Designing a nanobody against bacterial xanthine phosphoribosyltransferase

The binder, a nanobody, covers a patch of xanthine phosphoribosyltransferase formed mainly by the end of a helix, the loop that follows it, and another loop near the C-terminus. All structures and outcomes here come from computer prediction and may not reflect real binding.

Target sequence: MSTAKVRLEFHAISARLREMPLPEVDVVVGIARGGIVPAAMAAHQLGVPLVLLQINYRDDDNKPRRAAPELLGPLSFDPVGKRVLLVDDVSVTGATFSKAREILFGASITTLACKGRADLVLFPEIRTCVDWPWRVD

Starting nanobody: QVQLQESGGGLVQAGGSLRLSCAASAADFSRLGLGWYRQAPGKERAAAAAAFPDGVTFAADSVKGRFTISRDNAKNTVYLQMNSLKPEDTAVYYCAAKYAGFGSGYYWGQGTQVTVSS

This is the structural model for those sequences.
Amino acid sequence: MSTAKVRLEFHAISARLREMPLPEVDVVVGIARGGIVPAAMAAHQLGVPLVLLQINYRDDDNKPRRAAPELLGPLSFDPVGKRVLLVDDVSVTGATFSKAREILFGASITTLACKGRADLVLFPEIRTCVDWPWRVD
Amino acid sequence: QVQLQESGGGLVQAGGSLRLSCAASAADFSRLGLGWYRQAPGKERAAAAAAFPDGVTFAADSVKGRFTISRDNAKNTVYLQMNSLKPEDTAVYYCAAKYAGFGSGYYWGQGTQVTVSS
């Protein structure tokens, strides 16, 4: 017997994103890896550039080496004075968003998640695990 | 073209209630995504609540359990019922609307002031 996850299709995610009255922003910043697809969808809808942040908890050998998330490379744009939509797929505690806000010091940030805790949430009604359309097998 | 007009703001004592209304002039109101944003003095405009066309609603953590967004498609109106008001709820409240199409179909009202006295 298997317990089904909630299945979400691209069309459902796209519809919720298109229905949300998003703030005006200069750039969408996606938190890799879970935030890449929803951030790309948001950037496409808004007609603004996409930037990705890679924040890593594990070393290259899949072993925990870090107590907190760290940015893996230099920030690719100047965040000062920019209006940013900061996107991830799921936010449970908000810790990753908090680290990203530190990295983006000087920006005006609105957070968006598909599920969980953020300034904007696409699926506030979903409390269970999600079978994302971009995750194969 | 969507035009939005907020009303119902004013001065209220802490612990009190207000209901904000936003009348919309729109051809397909029932297909709009709707929201209420607020901007407190010296702060950025932030989402308070949103209503999707399918009836799902969202409320920010700071107002969850106190504020309820609702829509009346027959009257082309979205409401924000604000209960248990606190001084930190003092802000200009903006109605927002978006068609579910691609592009930048964002519409904002002029805002209505809510002031909560201690």
């Amino acid at each position: 017997m298997s317990t089904a996850k909630v299945r979400l299709e691209f069309h459902a995610i796209s519809a919720r994103l298109r229905e949300m009255p998003l703030p005006e922003v200069d750039v969408v910043v996606g938190i890799a890896r879970g935030g890449i697809v929803p951030a790309a969808m948001a950037a496409h809808q808004l007609g603004v550039p996409l930037v990705l942040l890679q924040i890593n908890y594990r070393d290259d050998d899949n072993k925990p080496r870090r107590a907190a998330p760290e940015l893996l490379g230099p920030l690719s744009f100047d965040p000062v004075g920019k209006r940013v939509l900061l996107v991830d797929d799921v936010s449970v505690t908000g810790a990753t968003f908090s680290k990203a806000r530190e990295i983006l010091f000087g920006a005006s940030i609105t957070t968006l998640a598909c599920k969980g805790r953020a300034d904007l949430v696409l699926f506030p009604e979903i409390r269970t695990c999600v079978d994302w359309p971009w995750r194969v097998d | 073209q969507v035009q939005l007009q907020e009303s119902g703001g004013g001065l209220v004592q802490a612990g009190g209630s207000l209901r904000l209304s936003c009348a919309a002039s729109a051809a397909d109101f029932s297909r709009l995504g709707l929201g209420w944003y607020r901007q407190a003095p010296g702060k950025e405009r932030a989402a308070a609540a949103a209503a999707f066309p399918d009836g799902v609603t969202f409320a920010a953590d700071s107002v969850k359990g106190r504020f309820t967004i609702s829509r009346d498609n027959a009257k082309n109106t979205v409401y924000l019922q604000m209960n248990s008001l606190k001084p930190e709820d003092t802000a200009v409240y903006y109605c927002a609307a978006k068609y579910a199409g691609f592009g930048s179909g964002y519409y904002w009202g002029q805002g209505t002031q809510v002031t909560v006295s201690s």

Numbering is sequential along each chain, without an antibody scheme. Every mutation is in the binder, and each variant is built on and compared with the best design so far.

1. Are Phe52→Pro and Tyr106→Ile together enhancing, neutral or detrimental for affinity? Result: strongly detrimental, as predicted, with no reliable binding arrangement. Phe52 in CDR2 ordinarily lies against target Arg16, Glu19, Met20 and Leu122, and Tyr106 in CDR3 against target Pro21 and Leu22. Proline may cover too little surface or distort the loop, but the two effects cannot be separated.

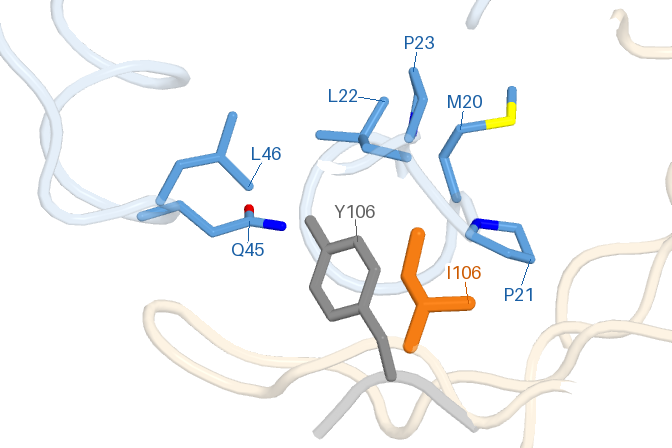
Tyr106→Ile overlaid on the earlier pose near target Pro21 and Leu22, with the old side chain gray, the new one orange and target residues blue. In every panel, a dashed line is a polar contact in that particular model; the description keeps to bonds found in a majority of the models.

2. Do Val56→Trp and Ala97→Val reduce affinity? Result: yes, predicted affinity falls sharply, and the binder's placement becomes uncertain. Val56 in CDR2 fits against target Arg16, Pro124 and Glu125, where tryptophan may be too bulky. Ala97 in CDR3 has no consistent target contact, though its mutation could also contribute.

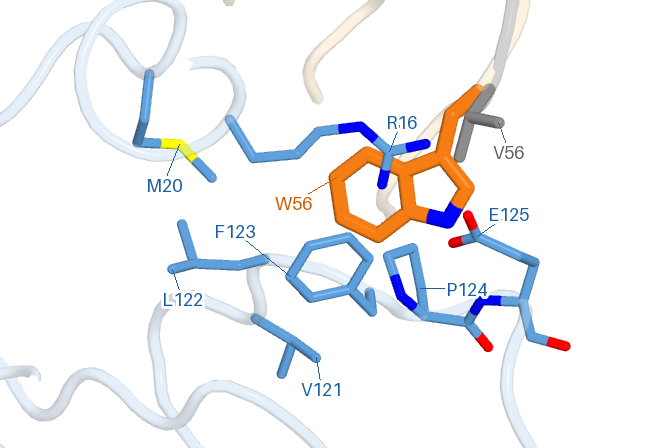
Val56→Trp overlaid on the earlier pose near target Arg16, Pro124 and Glu125.

3. What is the verdict on Gly35→Phe with Lys98→Glu? Result: unfavorable, with much weaker predicted binding and no dependable pose. Gly35 in CDR1 only grazes target Pro21. Lys98 in CDR3 rests on that proline and hydrogen-bonds to the backbone of target Arg18. Glutamate cannot donate such a bond, and phenylalanine may crowd the proline, so either could be responsible.

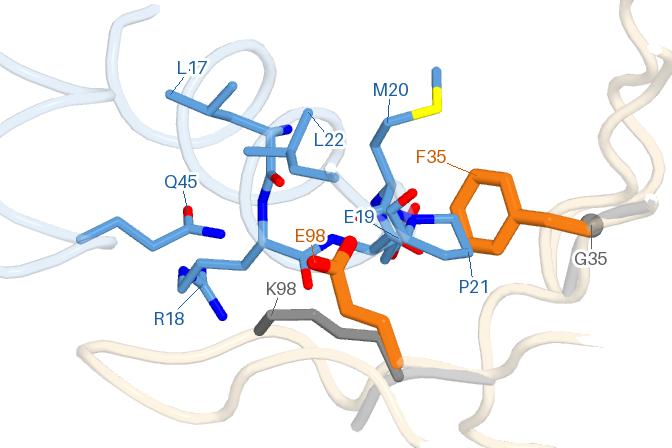
Lys98→Glu and Gly35→Phe overlaid on the earlier pose near target Arg18 and Pro21.

4. Would the Phe102→Tyr variant bind less well than the best design so far? Result: no, it is expected to bind about as well. The CDR3 ring stays against target Arg18 and His44, adding contact with target Gln45 and a hydrogen bond to target Ser14. These additions bring no evident gain, and Phe102 stays.

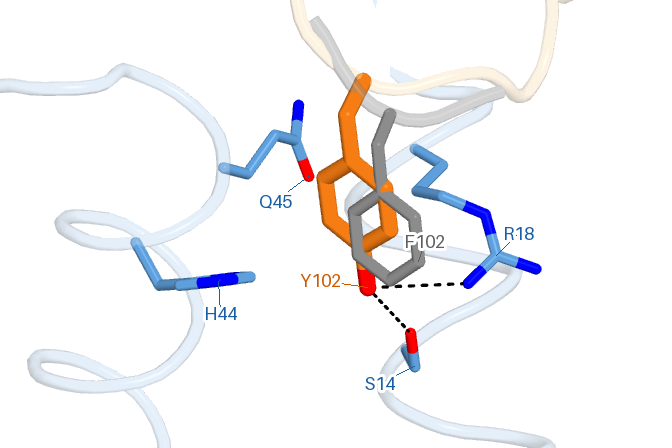
Phe102→Tyr beside target Ser14, Arg18, His44 and Gln45.

5. Is Asp54→Gln likely to harm binding? Result: yes, severe harm is predicted, and no convincing complex emerges. Asp54 in CDR2 forms a salt bridge with target Arg16. Glutamine is polar but uncharged, which suggests that the negative charge matters here.

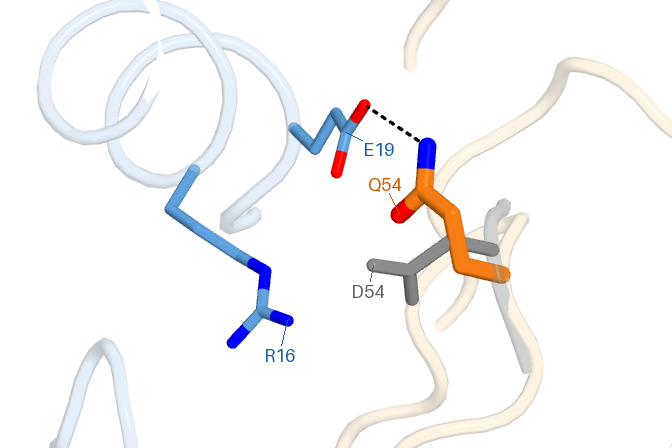
Asp54→Gln beside target Arg16 and Glu19.

6. How should Gly33→Trp be classified? Result: highly detrimental in the prediction, leaving the pose unresolved. Gly33 in CDR1 brushes target Glu19 and Pro21. With the target already so close to a residue lacking a side chain, there is probably no room for tryptophan.

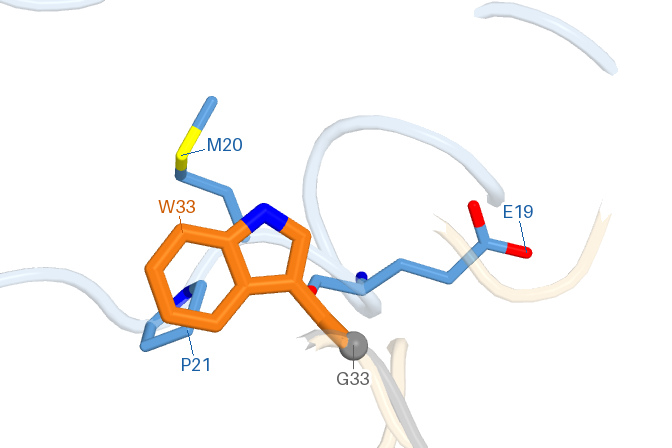
Gly33→Trp overlaid on the earlier pose near target Glu19, Met20 and Pro21.

7. Do Ala100→Gly and Gly101→Ser lower affinity? Result: no, predicted affinity rises. In CDR3, Ala100 simply rests against target Arg18, whereas Gly100 hydrogen-bonds to it through the binder's backbone. Position 101 has only marginal contact with that arginine before and after. Glycine's flexibility may allow the new bond, though neither mutation is tested alone. Both are carried forward.

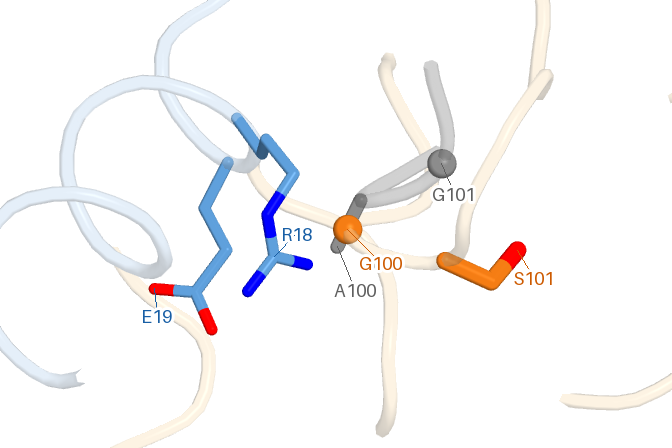
Ala100→Gly and Gly101→Ser beside target Arg18 and Glu19.

8. What is the verdict on Phe52→Ile with Gly100→Tyr? Result: unfavorable, with far weaker modelled binding and no trustworthy placement. Isoleucine lacks the flat ring that spans target Arg16, Glu19, Met20 and Leu122, while tyrosine may disturb the backbone hydrogen bond to target Arg18. Either loss could explain the outcome.

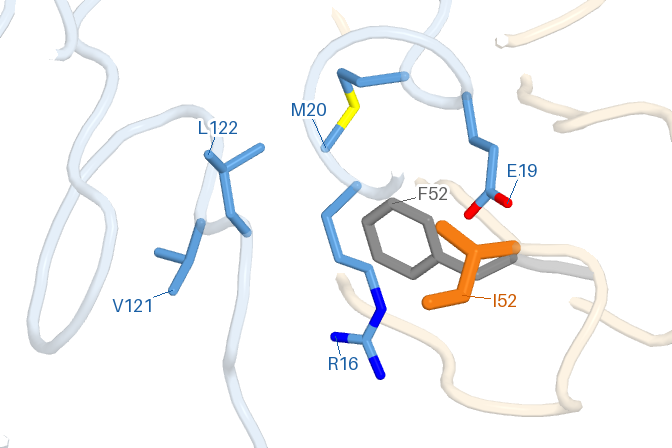
Phe52→Ile overlaid on the earlier pose near target Arg16, Glu19, Met20 and Leu122.

9. Would the Ala97→Trp variant bind less well? Result: yes, much less well according to the prediction. Ala97 skims target Pro21, and tryptophan finds no lasting contact. Binder Ala47 also loses target Leu120, binder Ala96 loses target Pro21, and binder Lys98 loses its hydrogen bond to target Arg18. Extra bulk at the base of CDR3 seems to unsettle the wider interface.

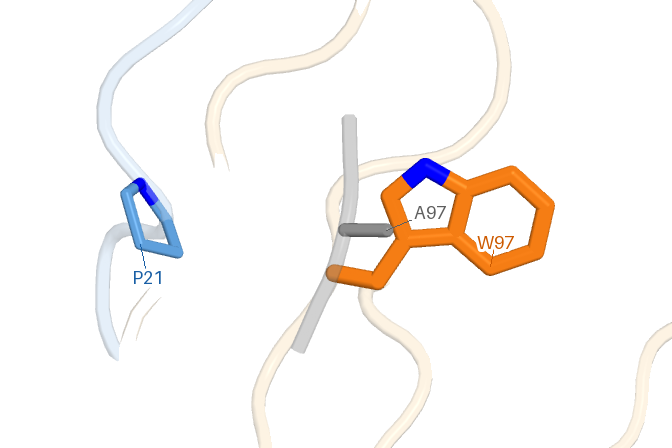
Ala97→Trp near target Pro21.

10. Is Asp54→Tyr likely to be harmful? Result: yes, the predicted damage is large, with no well-defined pose. Tyrosine, like glutamine, cannot form the salt bridge to target Arg16. Two very different neutral replacements now point to a need for the acidic group.

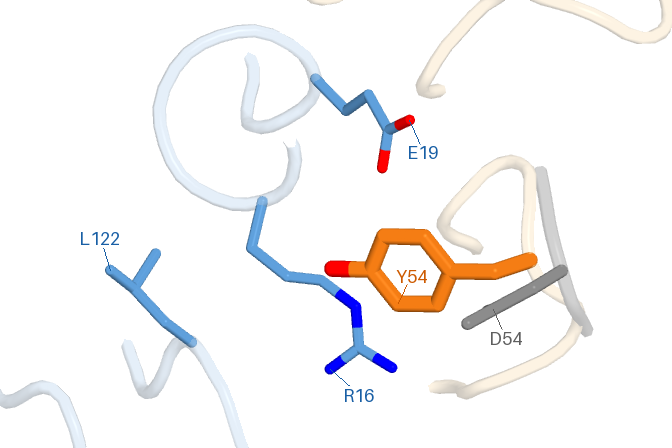
Asp54→Tyr overlaid on the earlier pose near target Arg16, Glu19 and Leu122.

11. Are Phe58→Val and Phe102→Pro together enhancing, neutral or detrimental? Result: enhancing, as computed. In CDR2, Val58 keeps the phenylalanine's contacts with target Leu120, Val121 and Pro124 but gives up target Asp119, which binder Ala60 now meets. Phe102 has no stable contact by this stage, whereas Pro102 settles against target Arg18, as does binder Lys98. Smaller side chains may allow a closer fit, although the credit cannot be divided. Both mutations are kept.

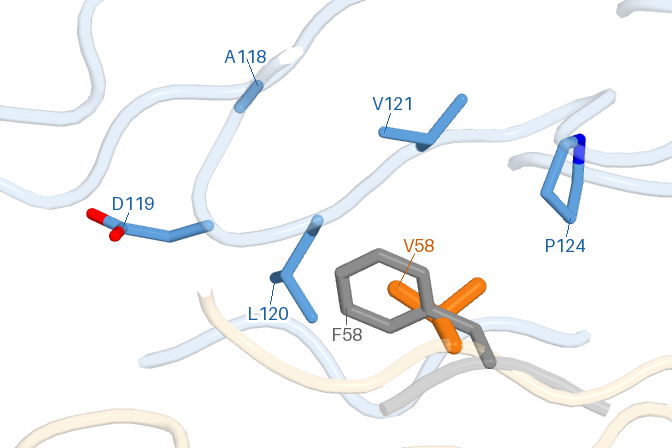
Phe58→Val beside target Asp119, Leu120, Val121 and Pro124.

12. Do Gly33→Arg and Ala96→Ser reduce affinity? Result: yes, expected affinity drops steeply, and the binder cannot be placed with confidence. Both original residues lightly touch target Pro21, and Gly33 also target Glu19. Arginine might pair with that glutamate, but it probably meets the same lack of space as tryptophan. The CDR3 serine's share is unknown.

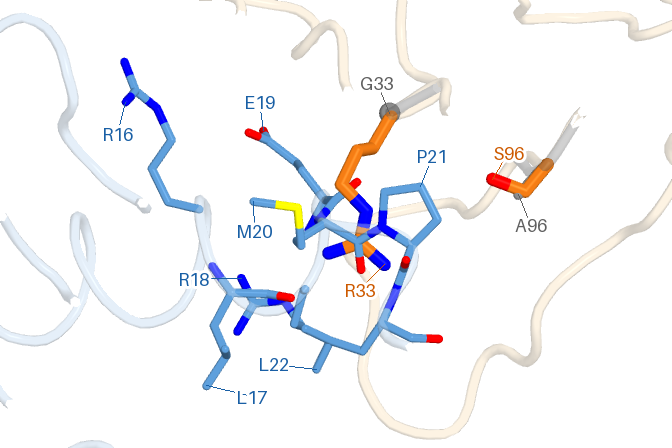
Gly33→Arg and Ala96→Ser overlaid on the earlier pose near target Glu19 and Pro21.

13. What is the verdict on Tyr106→Ser? Result: favorable, with stronger predicted binding. The ring's packing against target Pro21 and Leu22 gives way to a hydrogen bond with the backbone of target Leu22. Binder Tyr37, Asp61 and Trp108 gain contacts with target Pro21, Arg117 and Leu22, respectively, while binder Glu44 loses target Arg83. Removing the ring may let the framework settle closer. Ser106 is carried forward.

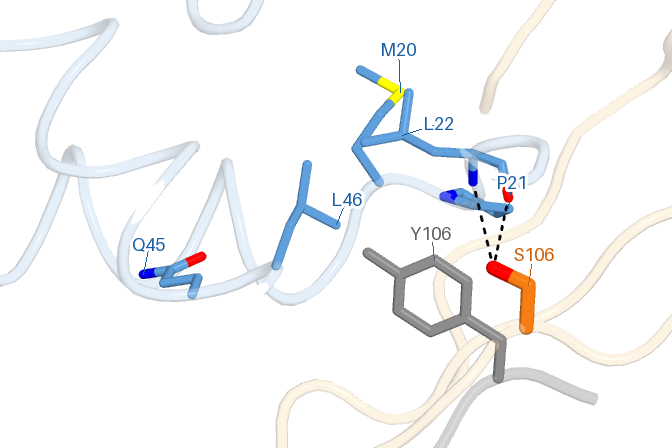
Tyr106→Ser beside target Pro21 and Leu22.

14. Would the variant with Val58→Gly and Ser106→Val bind less well? Result: no, it is predicted to bind better. Gly58 gives up the valine's packing and only grazes target Pro124. Val106 trades the serine's hydrogen bond for nonpolar contact with target Pro21. Binder Asp61 gains a backbone-to-backbone hydrogen bond with target Ala118, and the bond from binder Gly100 to target Arg18 returns. Meanwhile, binder Tyr37 loses its packing against target Pro21, and binder Trp108 loses target Leu22 and Pro23. The pair may help by reseating the backbone, and both mutations are kept.

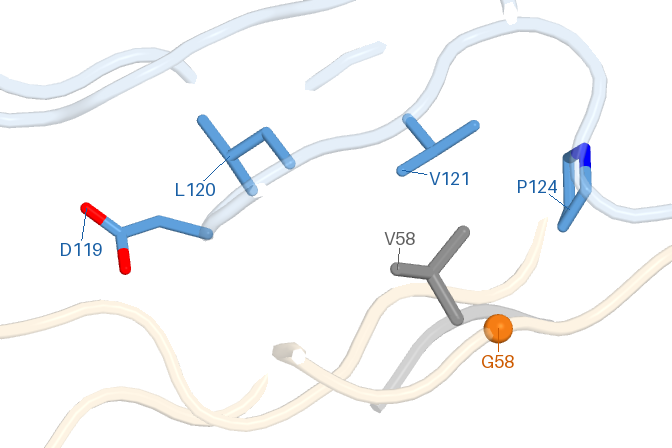
Val58→Gly beside target Leu120, Val121 and Pro124.

15. Is Leu34→Phe likely to harm binding? Result: no, the predicted effect is neutral. Either side chain leaves this CDR1 position at the fringe of target Pro21. Binder Ala50 loses contact with target Met20 at no apparent cost, and Leu34 stays.

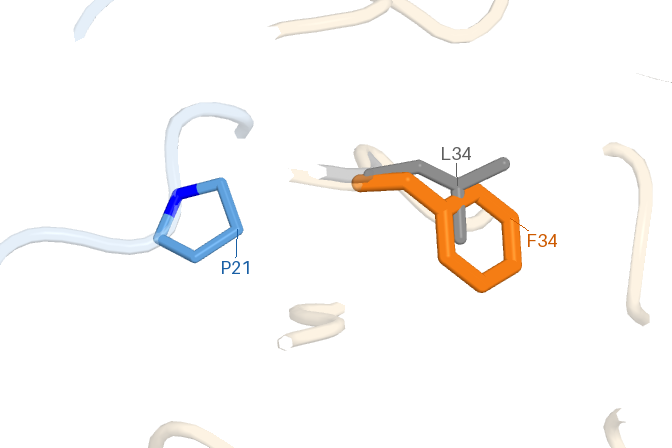
Leu34→Phe near target Pro21.

16. How should Val56→Asp with Lys98→Gln be classified? Result: strongly detrimental to predicted binding, with no credible pose. Aspartate puts a negative charge where valine meets target Arg16, Pro124 and Glu125, and the glutamate may repel it. Glutamine lacks the charge and reach of the lysine that lies along target Arg18 and Pro21 and bonds to that arginine's backbone. Either mutation could account for the loss.

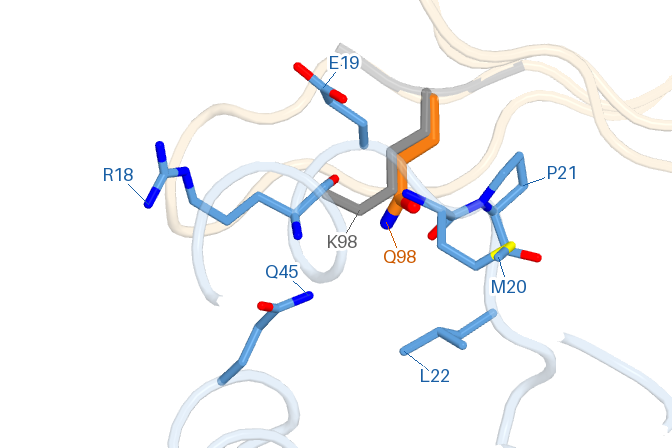
Lys98→Gln overlaid on the earlier pose near target Arg18 and Pro21.

The best design overall is variant 14, which differs from the start by Phe58→Gly, Ala100→Gly, Gly101→Ser, Phe102→Pro and Tyr106→Val. It has a confidently modelled interface and is predicted to bind far better than the starting nanobody.

Final nanobody: QVQLQESGGGLVQAGGSLRLSCAASAADFSRLGLGWYRQAPGKERAAAAAAFPDGVTGAADSVKGRFTISRDNAKNTVYLQMNSLKPEDTAVYYCAAKYGSPGSGVYWGQGTQVTVSS

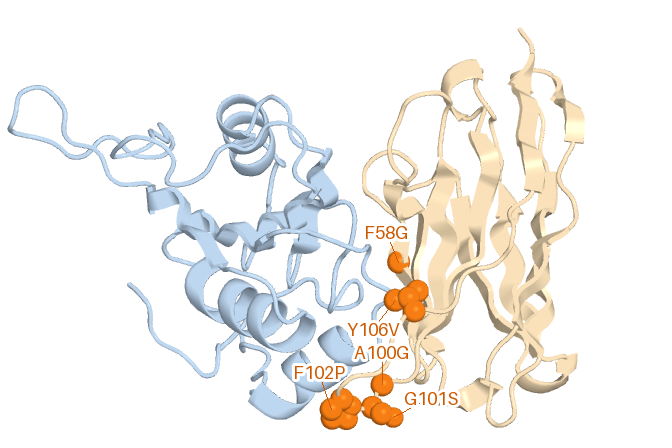
The final complex, with the target pale blue, the binder pale orange and side chains that differ from the start as orange spheres.

What does this target want from a binder? The predictions most clearly favor an acidic side chain at binder position 54, paired with target Arg16. They also support keeping binder Phe52 over target Met20 and Leu122, compact nonpolar Val56 against target Pro124, and Lys98 reaching the backbone of target Arg18, although these three are only ever mutated alongside other positions.

Around target Arg18 and Pro21, the favored CDR3 combines flexible Gly100, Ser101 and Pro102 with a small residue at 106, either serine or, together with Gly58, valine. Little or no side chain seems needed at binder position 58. In the framework, binder Tyr37 hydrogen-bonds to the backbone of target Pro21, Ala47 and Ala60 meet the loop around target Asp119, and Asp61 forms a salt bridge with target Arg117 and a backbone bond with target Ala118.

The predictions argue against neutralizing binder position 54 and against bulky residues at 33 and 97, and less certainly at 35, 56 and 100. Overall, they favor preserved charge pairs and small side chains that let the two backbones approach.